The starting design is an 82-residue minibinder directed at a DUF1257 domain-containing protein from Agrococcus.

Target: MSVELVLIPLGIAAIAAQRAARATSVCERCRATVVGDQGLATETLAALGWRVLRNEIGAIDVETPAGRSTFRLVGEVMLARVDGAPEHVTLAMISEFDRMAGLVLQHRGVARARAQAEAMGMRLIEQQSVDGEIRLVFEEA

Starting design: EKKRVTFRILPIFSFSDGKYKIIMIIEYGNGKVRVFNLDKVSDNFFEIFLTDEDDGEPEEELEELLKEAEELEEEEEEEEEE

The two are predicted to dock like this:
Amino acid sequence: MSVELVLIPLGIAAIAAQRAARATSVCERCRATVVGDQGLATETLAALGWRVLRNEIGAIDVETPAGRSTFRLVGEVMLARVDGAPEHVTLAMISEFDRMAGLVLQHRGVARARAQAEAMGMRLIEQQSVDGEIRLVFEEA
Amino acid sequence: EKKRVTFRILPIFSFSDGKYKIIMIIEYGNGKVRVFNLDKVSDNFFEIFLTDEDDGEPEEELEELLKEAEELEEEEEEEEEE
Repeated sequence: MSVELVLIPLGIAAIAAQRAARATSVCERCRATVVGDQGLATETLAALGWRVLRNEIGAIDVETPAGRSTFRLVGEVMLARVDGAPEHVTLAMISEFDRMAGLVLQHRGVARARAQAEAMGMRLIEQQSVDGEIRLVFEEA
Repeated sequence: EKKRVTFRILPIFSFSDGKYKIIMIIEYGNGKVRVFNLDKVSDNFFEIFLTDEDDGEPEEELEELLKEAEELEEEEEEEEEE
């Protein structure tokens, strides 16, 4: 099982959000990310090390390696674009953002699972990241 | 008689929900495997599974999520203009 199956293209709900955002001019030429929540988006941007220029509810402006970029929450979908760039540049930036969002969520799950296992007296003896999966081996102390 | 358990943790995108899910696979030393959506598991639930008690039904969501991803791949091909 690989994380690549998780990052395959947009779902139906995300496509609908893109069409709605275009129709209302909220985010022109924007494409959907896999993120639907401001907090996750903010944490993801921080993990990428991209400089946040403005962070308001539903509206984040950020400087990315691909250029200045606009993130806008429409419904439960965060849409984004690289300002003034062709679509393939926007999609590449979003692909990197989406991958990091998955890693952020994975790290949250790992931290929670480790904390709970250790609270029950298990000791972590191995942690390994392979093929988009994190493996934690615990041994009873 | 030290027990070992392996957690395998990975993100999966749910196309029906439009959100990531974090899947946790627990592999016990005796070869048993259980699969859970980590976001739905309470902290009390960890205690039950780590004591190796088998009094709940595991969720088998992974295969369904993979099937949804394959179906949506077909729909995205139709949605691209032309």

Every structure and outcome here is computed by a predictive model, and none has been measured in an experiment. Residues belong to the binder unless labelled as the target's.

The binder's first strand pairs with the target's backbone at Ile134, Leu136 and Phe138. Its second strand, a loop and its first helix lie along a target helix running from Gly102 to Met120. Each candidate is compared with the parent, the best design up to that point.

## Candidate 1

What do Val5Met and Pro11Phe in the first strand do, along with Leu62Trp in the second helix?

Prediction: The candidate is predicted to bind far worse, with no reliable pose. Val5 pairs with target Phe138, Pro11 rests on target Gln106, and Leu62 lies off the interface. Larger side chains may crowd the site or disturb the fold.

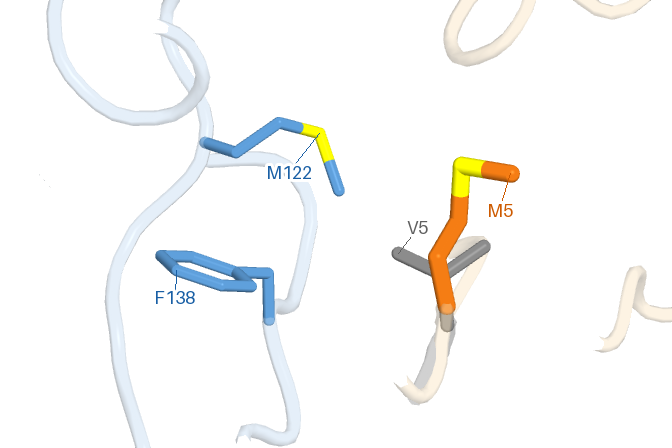
Val5Met near target Met122 and Phe138, with the old side chain gray, the new one orange and target residues blue. Each close-up shows one of several predicted models, with close polar atoms joined by dashes; only those that persist from model to model count as bonds in the text.

## Candidate 2

How do the strand edits Arg4Lys, Ile12His and Tyr20Arg fare with Ala69Lys in the second helix?

Prediction: The predicted effect is strongly negative, and the model cannot place the binder confidently. In the parent, Arg4 touches target Ile125 and Glu139, and Tyr20 covers target Val34 and Gly102. A charge may suit that second, nonpolar patch poorly.

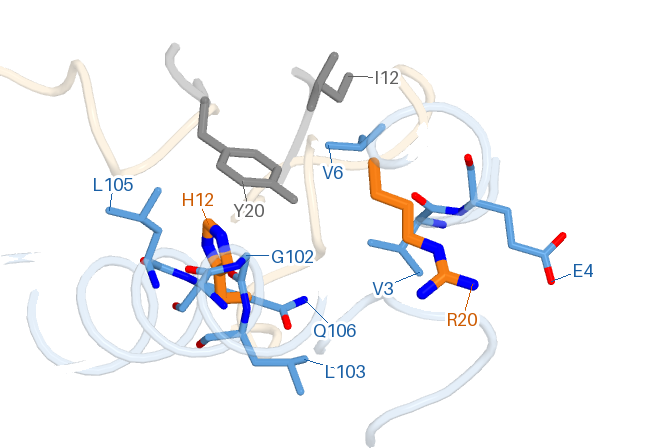
Tyr20Arg and Ile12His, overlaid on the parent's pose, near target Val6, Gly102 and Leu105.

## Candidate 3

What follows from Arg4Ala, Ile9Lys and Glu27Asp in the strands, plus the loop edit Asp43Ala?

Prediction: This set underperforms badly in silico, again without a trustworthy pose. Lysine replaces an isoleucine that sits against nonpolar target Val110, and alanine cannot form Asp43's salt bridge with target Arg112. Either could be costly.

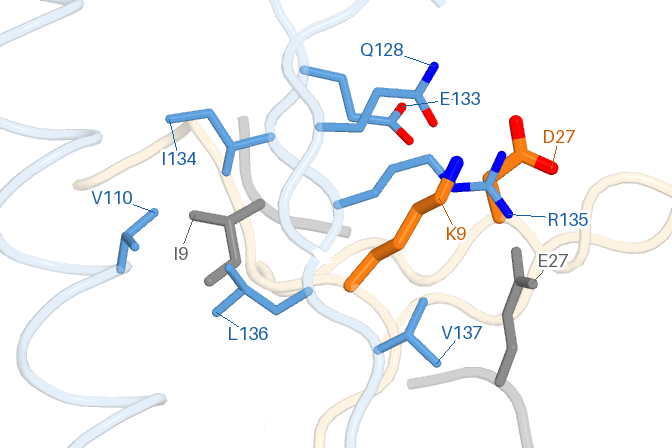
Ile9Lys and Glu27Asp, overlaid on the parent's pose, near target Val110, Ile134 and Leu136.

## Candidate 4

What happens with two loop edits, Lys3Arg and Phe15Glu?

Prediction: The pair is predicted to bind better and is carried forward. Arg3 keeps the backbone hydrogen bond to target Glu140, and Phe7 gains contact with target Leu136. Phe15 only grazed the target, so glutamate may suit an exposed position, though the contacts do not settle which edit helps.

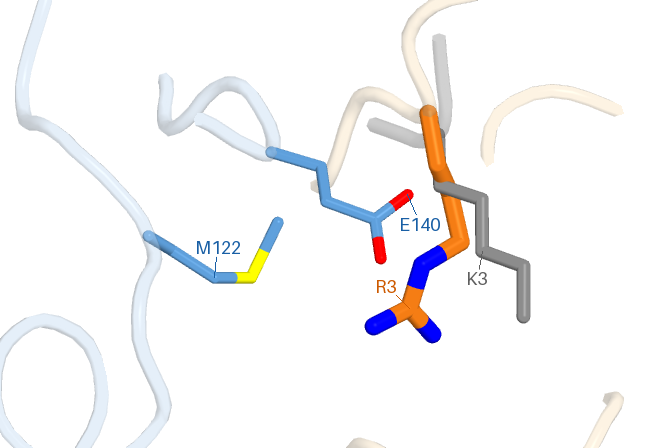
Lys3Arg near target Met122 and Glu140.

## Candidate 5

How does Val41Ile in a loop combine with Phe46Leu in the first helix?

Prediction: The combination is predicted to diminish binding. Ile41 keeps its backbone bond to target Arg112, and Leu46 adds target Ala117. However, Leu50 loses that alanine and Phe7 loses target Leu136, so packing seems redistributed more than improved.

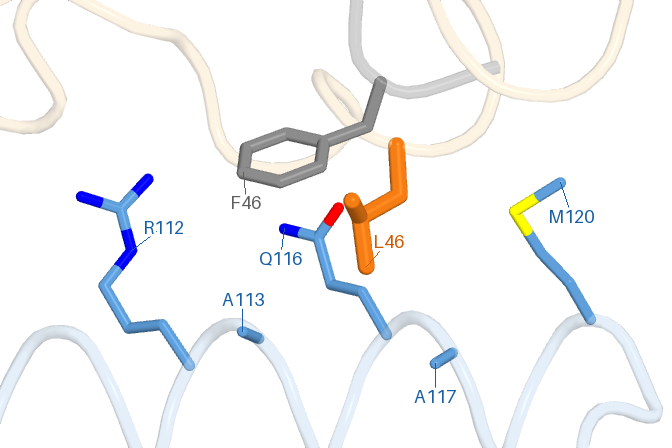
Phe46Leu near target Ala113, Gln116 and Ala117.

## Candidate 6

And if Phe46Leu accompanies Leu10Tyr in the first strand?

Prediction: The candidate is predicted to bind much worse. Tyr10 touches target Glu133 just as leucine did, while Leu46 holds target Gln116 but loses target Ala113. Thinner packing against the helix may contribute.

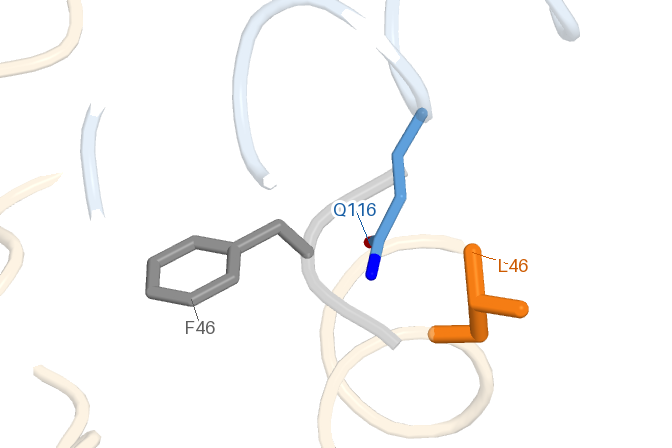
Phe46Leu beside target Gln116, with the parent overlaid on the new pose.

## Candidate 7

What comes of Arg8Val, Ile9Leu and Tyr20Trp in the strands, with Leu50Met in the first helix?

Prediction: The predicted effect is negative. Leu9 and Trp20 find new contacts, but Val8 gives up the salt bridge to target Glu133, and Met50 trades target Ala117 and Met120 for target Met122. Those losses may outweigh the added packing.

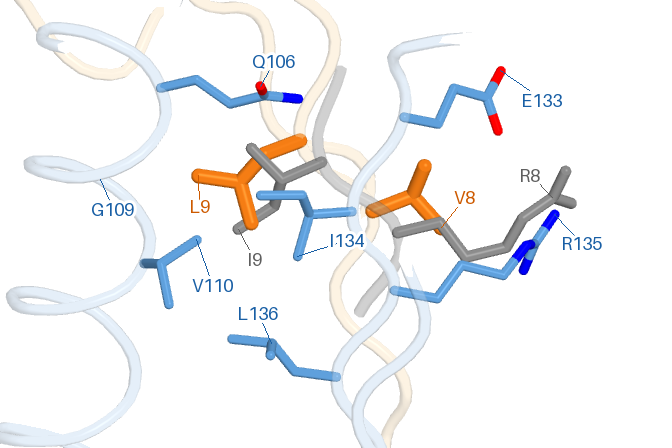
Ile9Leu and Arg8Val near target Val110, Glu133 and Leu136.

## Candidate 8

How does the binder respond to the loop edits Leu38Met and Val41Thr?

Prediction: It underperforms the parent in silico. Both positions keep their backbone bonds to target Arg112, and Met38 still lies on target Gly109. The contacts leave the decline unexplained.

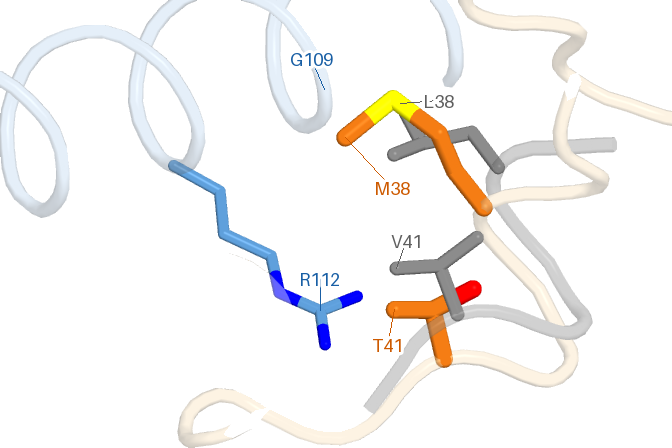
Leu38Met and Val41Thr near target Gly109 and Arg112.

## Candidate 9

What do Arg8Leu and Phe13Ser do in the first strand?

Prediction: They are predicted to diminish binding sharply. Leu8 cannot form a salt bridge with target Glu133, little Ser13 no longer reaches target Val34, and the pose shifts. Losing both anchors plausibly lets the binder slip.

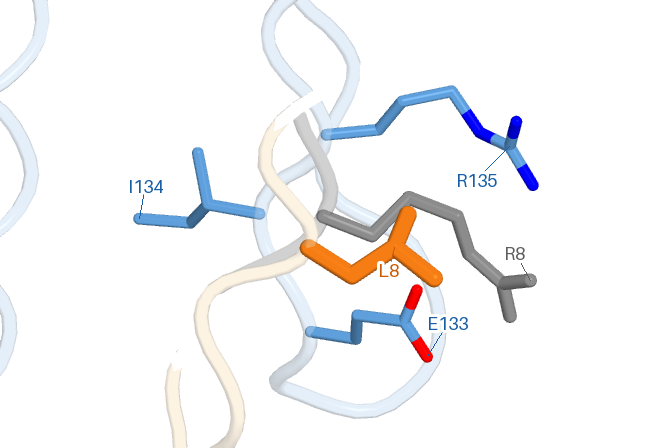
Arg8Leu near target Glu133, Ile134 and Arg135.

## Candidate 10

What about Tyr20Met and Lys21Ile in the second strand, with Asp39Glu in a loop?

Prediction: These edits are predicted to boost binding, and all three are kept. Met20 gains a backbone hydrogen bond with target Val34 and adds packing against target Leu105, which Ile21 and Glu39 only brush. Flexible, nonpolar methionine may fit this patch better than a ring, though it is not tested alone.

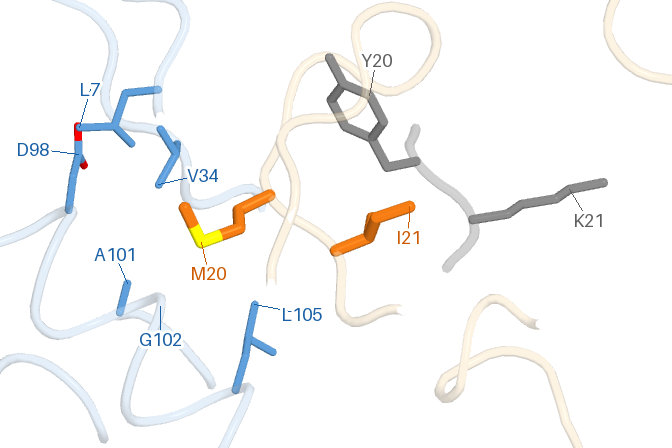
Tyr20Met and Lys21Ile near target Val34, Gly102 and Leu105, with the parent overlaid on the new pose.

## Candidate 11

How do the strand edits Phe13Glu, Met24Ile and Ile25Tyr turn out?

Prediction: The predicted effect is large and negative. Glu13 still touches target Val34, but loses target Ile8 and sits near target Asp98, where like charges probably repel. Neither Ile24 nor Tyr25 makes steady contact.

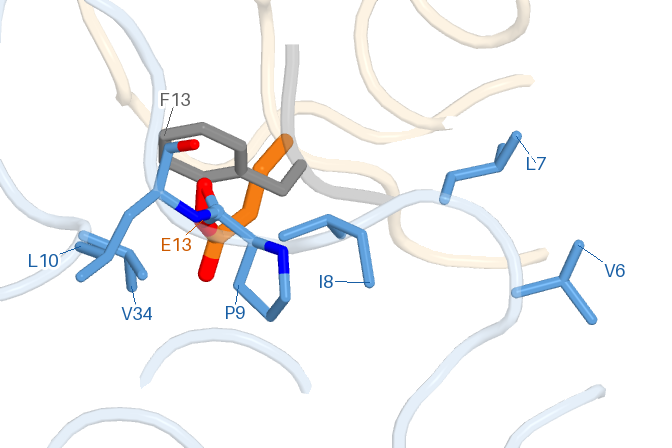
Phe13Glu near target Ile8 and Val34.

## Candidate 12

What results from Phe13Tyr and Ile22Pro in the strands, Phe46Leu in the first helix and Glu79Ala near the C-terminus?

Prediction: The candidate outperforms in silico and becomes the parent. Tyr13 stays on target Val34 and hydrogen-bonds to the backbone of target Gly11. Pro22 retains target Leu105 but loses target Gln106, and Ala79 is off the interface. Leu46 adds target Ala117 and a backbone bond to target Gln116. Since it also appears in two losing candidates, its value may depend on the accompanying edits.

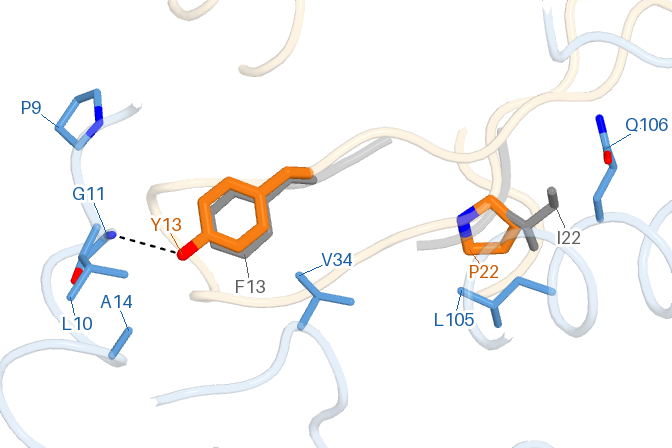
Phe13Tyr and Ile22Pro near target Gly11, Val34 and Leu105.

## Candidate 13

What does Val41Ile do alongside Leu50Ile and Thr51Asn in the first helix?

Prediction: The trio is predicted to bind worse. Ile50 keeps target Met120 but loses target Met122, perhaps because it branches closer to the backbone, and Asn51 makes no steady contact. Ile41 gains a backbone bond to target Arg112 while Ser42 loses one.

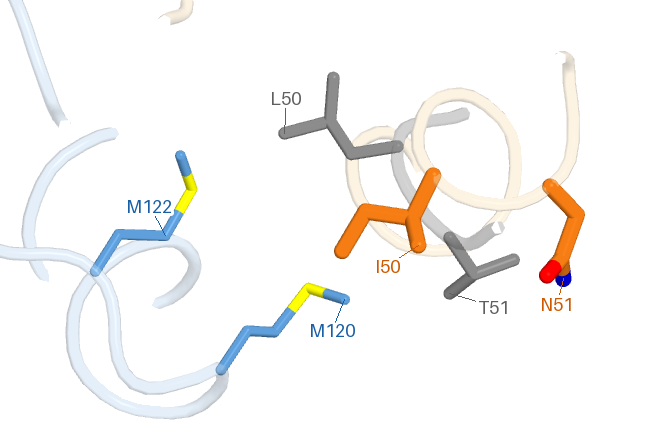
Leu50Ile and Thr51Asn near target Met120 and Met122.

## Candidate 14

What if both strands receive a leucine, through Tyr13Leu and Pro22Leu?

Prediction: The predicted effect is positive, and both edits carry forward. Leu13 keeps target Val34 while giving up tyrosine's hydrogen bond. Leu22 contacts target Leu105 and Gln106, and restores a backbone NH that proline lacks, which may steady the strand. Lys19 also gains a salt bridge with target Glu76.

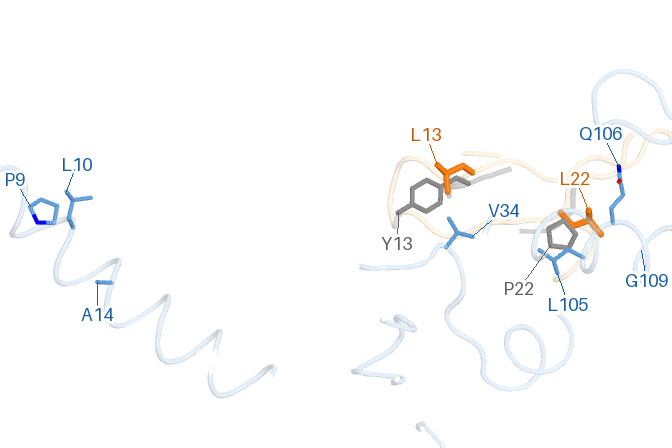
Tyr13Leu and Pro22Leu near target Val34, Leu105 and Gln106.

## Candidate 15

How do Arg4Asn and Leu22Ile in the strands fare with Glu39Asp in a loop and Leu50Tyr in the first helix?

Prediction: They underperform by a wide margin in silico. Asn4, Ile22 and Tyr50 keep their predecessors' partners, and Asp39 loses only a glancing contact. Phe7 and Met24 lose target Leu136 and Ala113, respectively, but that hardly explains so large a drop.

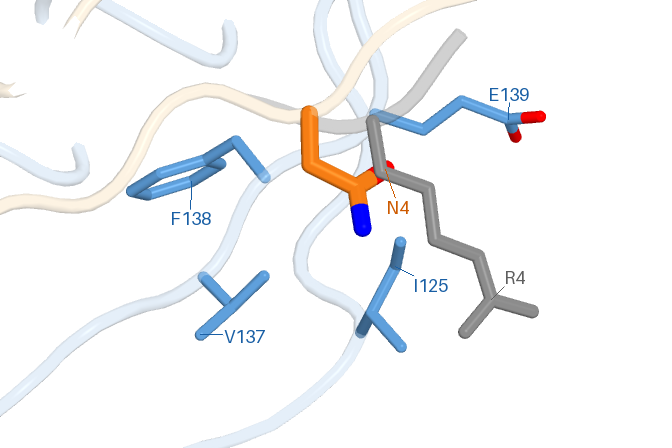
Arg4Asn near target Ile125, Val137 and Glu139.

## Candidate 16

What happens with Leu13Tyr and Glu27Gln, one in each strand?

Prediction: Predicted binding is about unchanged, so the parent stays. Tyr13 regains its bond to target Gly11 and touches target Ile8, while Gln27 is off the interface. Leucine and tyrosine seem comparable here, suggesting that Pro22Leu matters more in candidate 14.

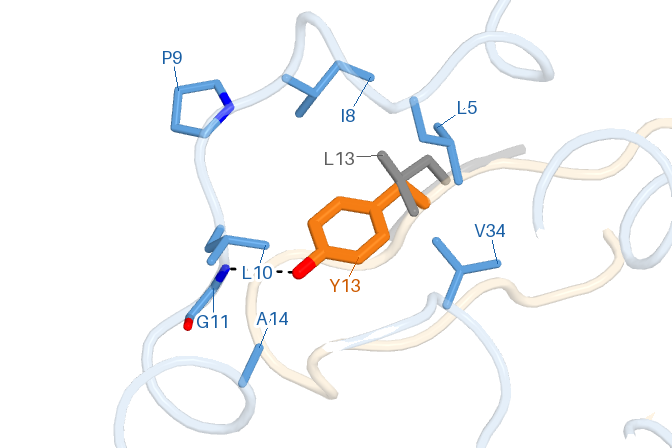
Leu13Tyr near target Ile8, Gly11 and Val34.

## Candidate 17

What does Val41Ile do when paired with Glu81Ala near the C-terminus?

Prediction: The pair is predicted to diminish binding. Ile41 loses the backbone bond to target Arg112, and position 81 makes no steady contact either way. All three candidates with Ile41 fall behind, hinting that the loop prefers valine, although that bond is lost only here.

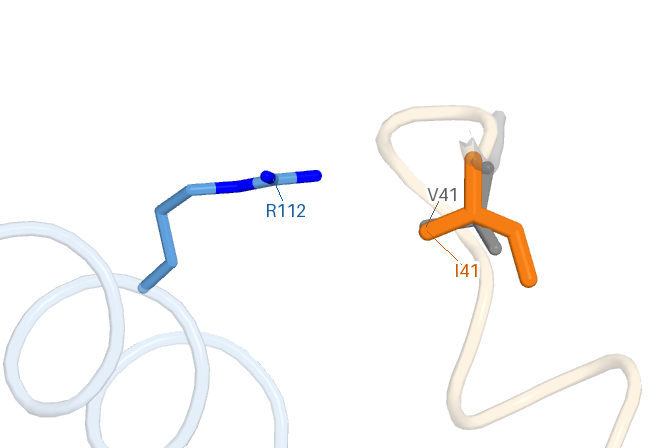
Val41Ile beside target Arg112.

## Candidate 18

What follows from the loop edits Lys2Arg and Leu38Phe?

Prediction: The candidate is predicted to bind far worse. Arg2 keeps target Glu139 but approaches the like charge of target Arg123. Phe38 leans on target Arg112 instead of hydrogen-bonding to it, while Leu46 and Leu50 each lose a target methionine. Repulsion and extra bulk may both contribute.

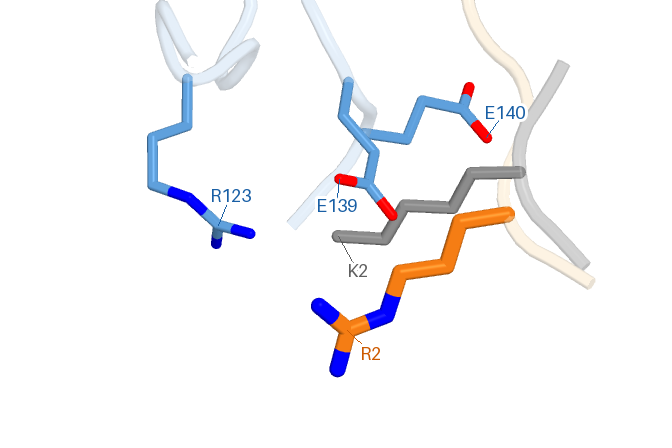
Lys2Arg near target Arg123, Glu139 and Glu140, with the parent overlaid on the new pose.

## The resulting design

Candidate 14 is the best overall, with a confidently modelled interface and far better predicted binding than the start. It carries Lys3Arg, Phe13Leu, Phe15Glu, Tyr20Met, Lys21Ile, Ile22Leu, Asp39Glu, Phe46Leu and Glu79Ala.

Final design: EKRRVTFRILPILSESDGKMILIMIIEYGNGKVRVFNLEKVSDNFLEIFLTDEDDGEPEEELEELLKEAEELEEEEEEAEEE

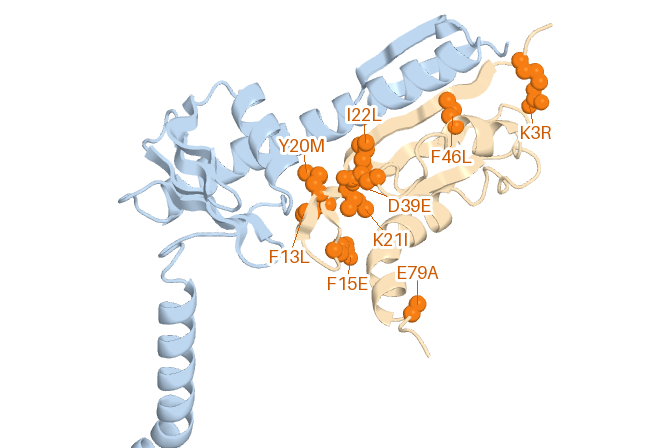
The final complex, with the target pale blue, the binder pale orange and side chains that differ from the start as orange spheres.

## What this target wants

The predictions favor a strand whose backbone pairs with the target's at binder positions 3, 5, 7 and 9. On it, Phe7 and Ile9 supply nonpolar packing, and Arg8 forms a salt bridge with target Glu133. Position 13 suits leucine or tyrosine against target Val34.

Along the target helix, they favor medium-sized nonpolar side chains: Met20 and Leu22 against target Leu105, Leu38 over target Gly109, and Leu46 and Leu50 against target Met120. The loop containing Leu38, Val41 and Ser42 presents its backbone to target Arg112.

Because edits always come in groups, the cautions are inferences. The predictions disfavor charge at positions 9, 13 and 20, serine at 13, a ring at 38, and replacing Arg4, Arg8, Val41 or Leu50 with any of the residues tried.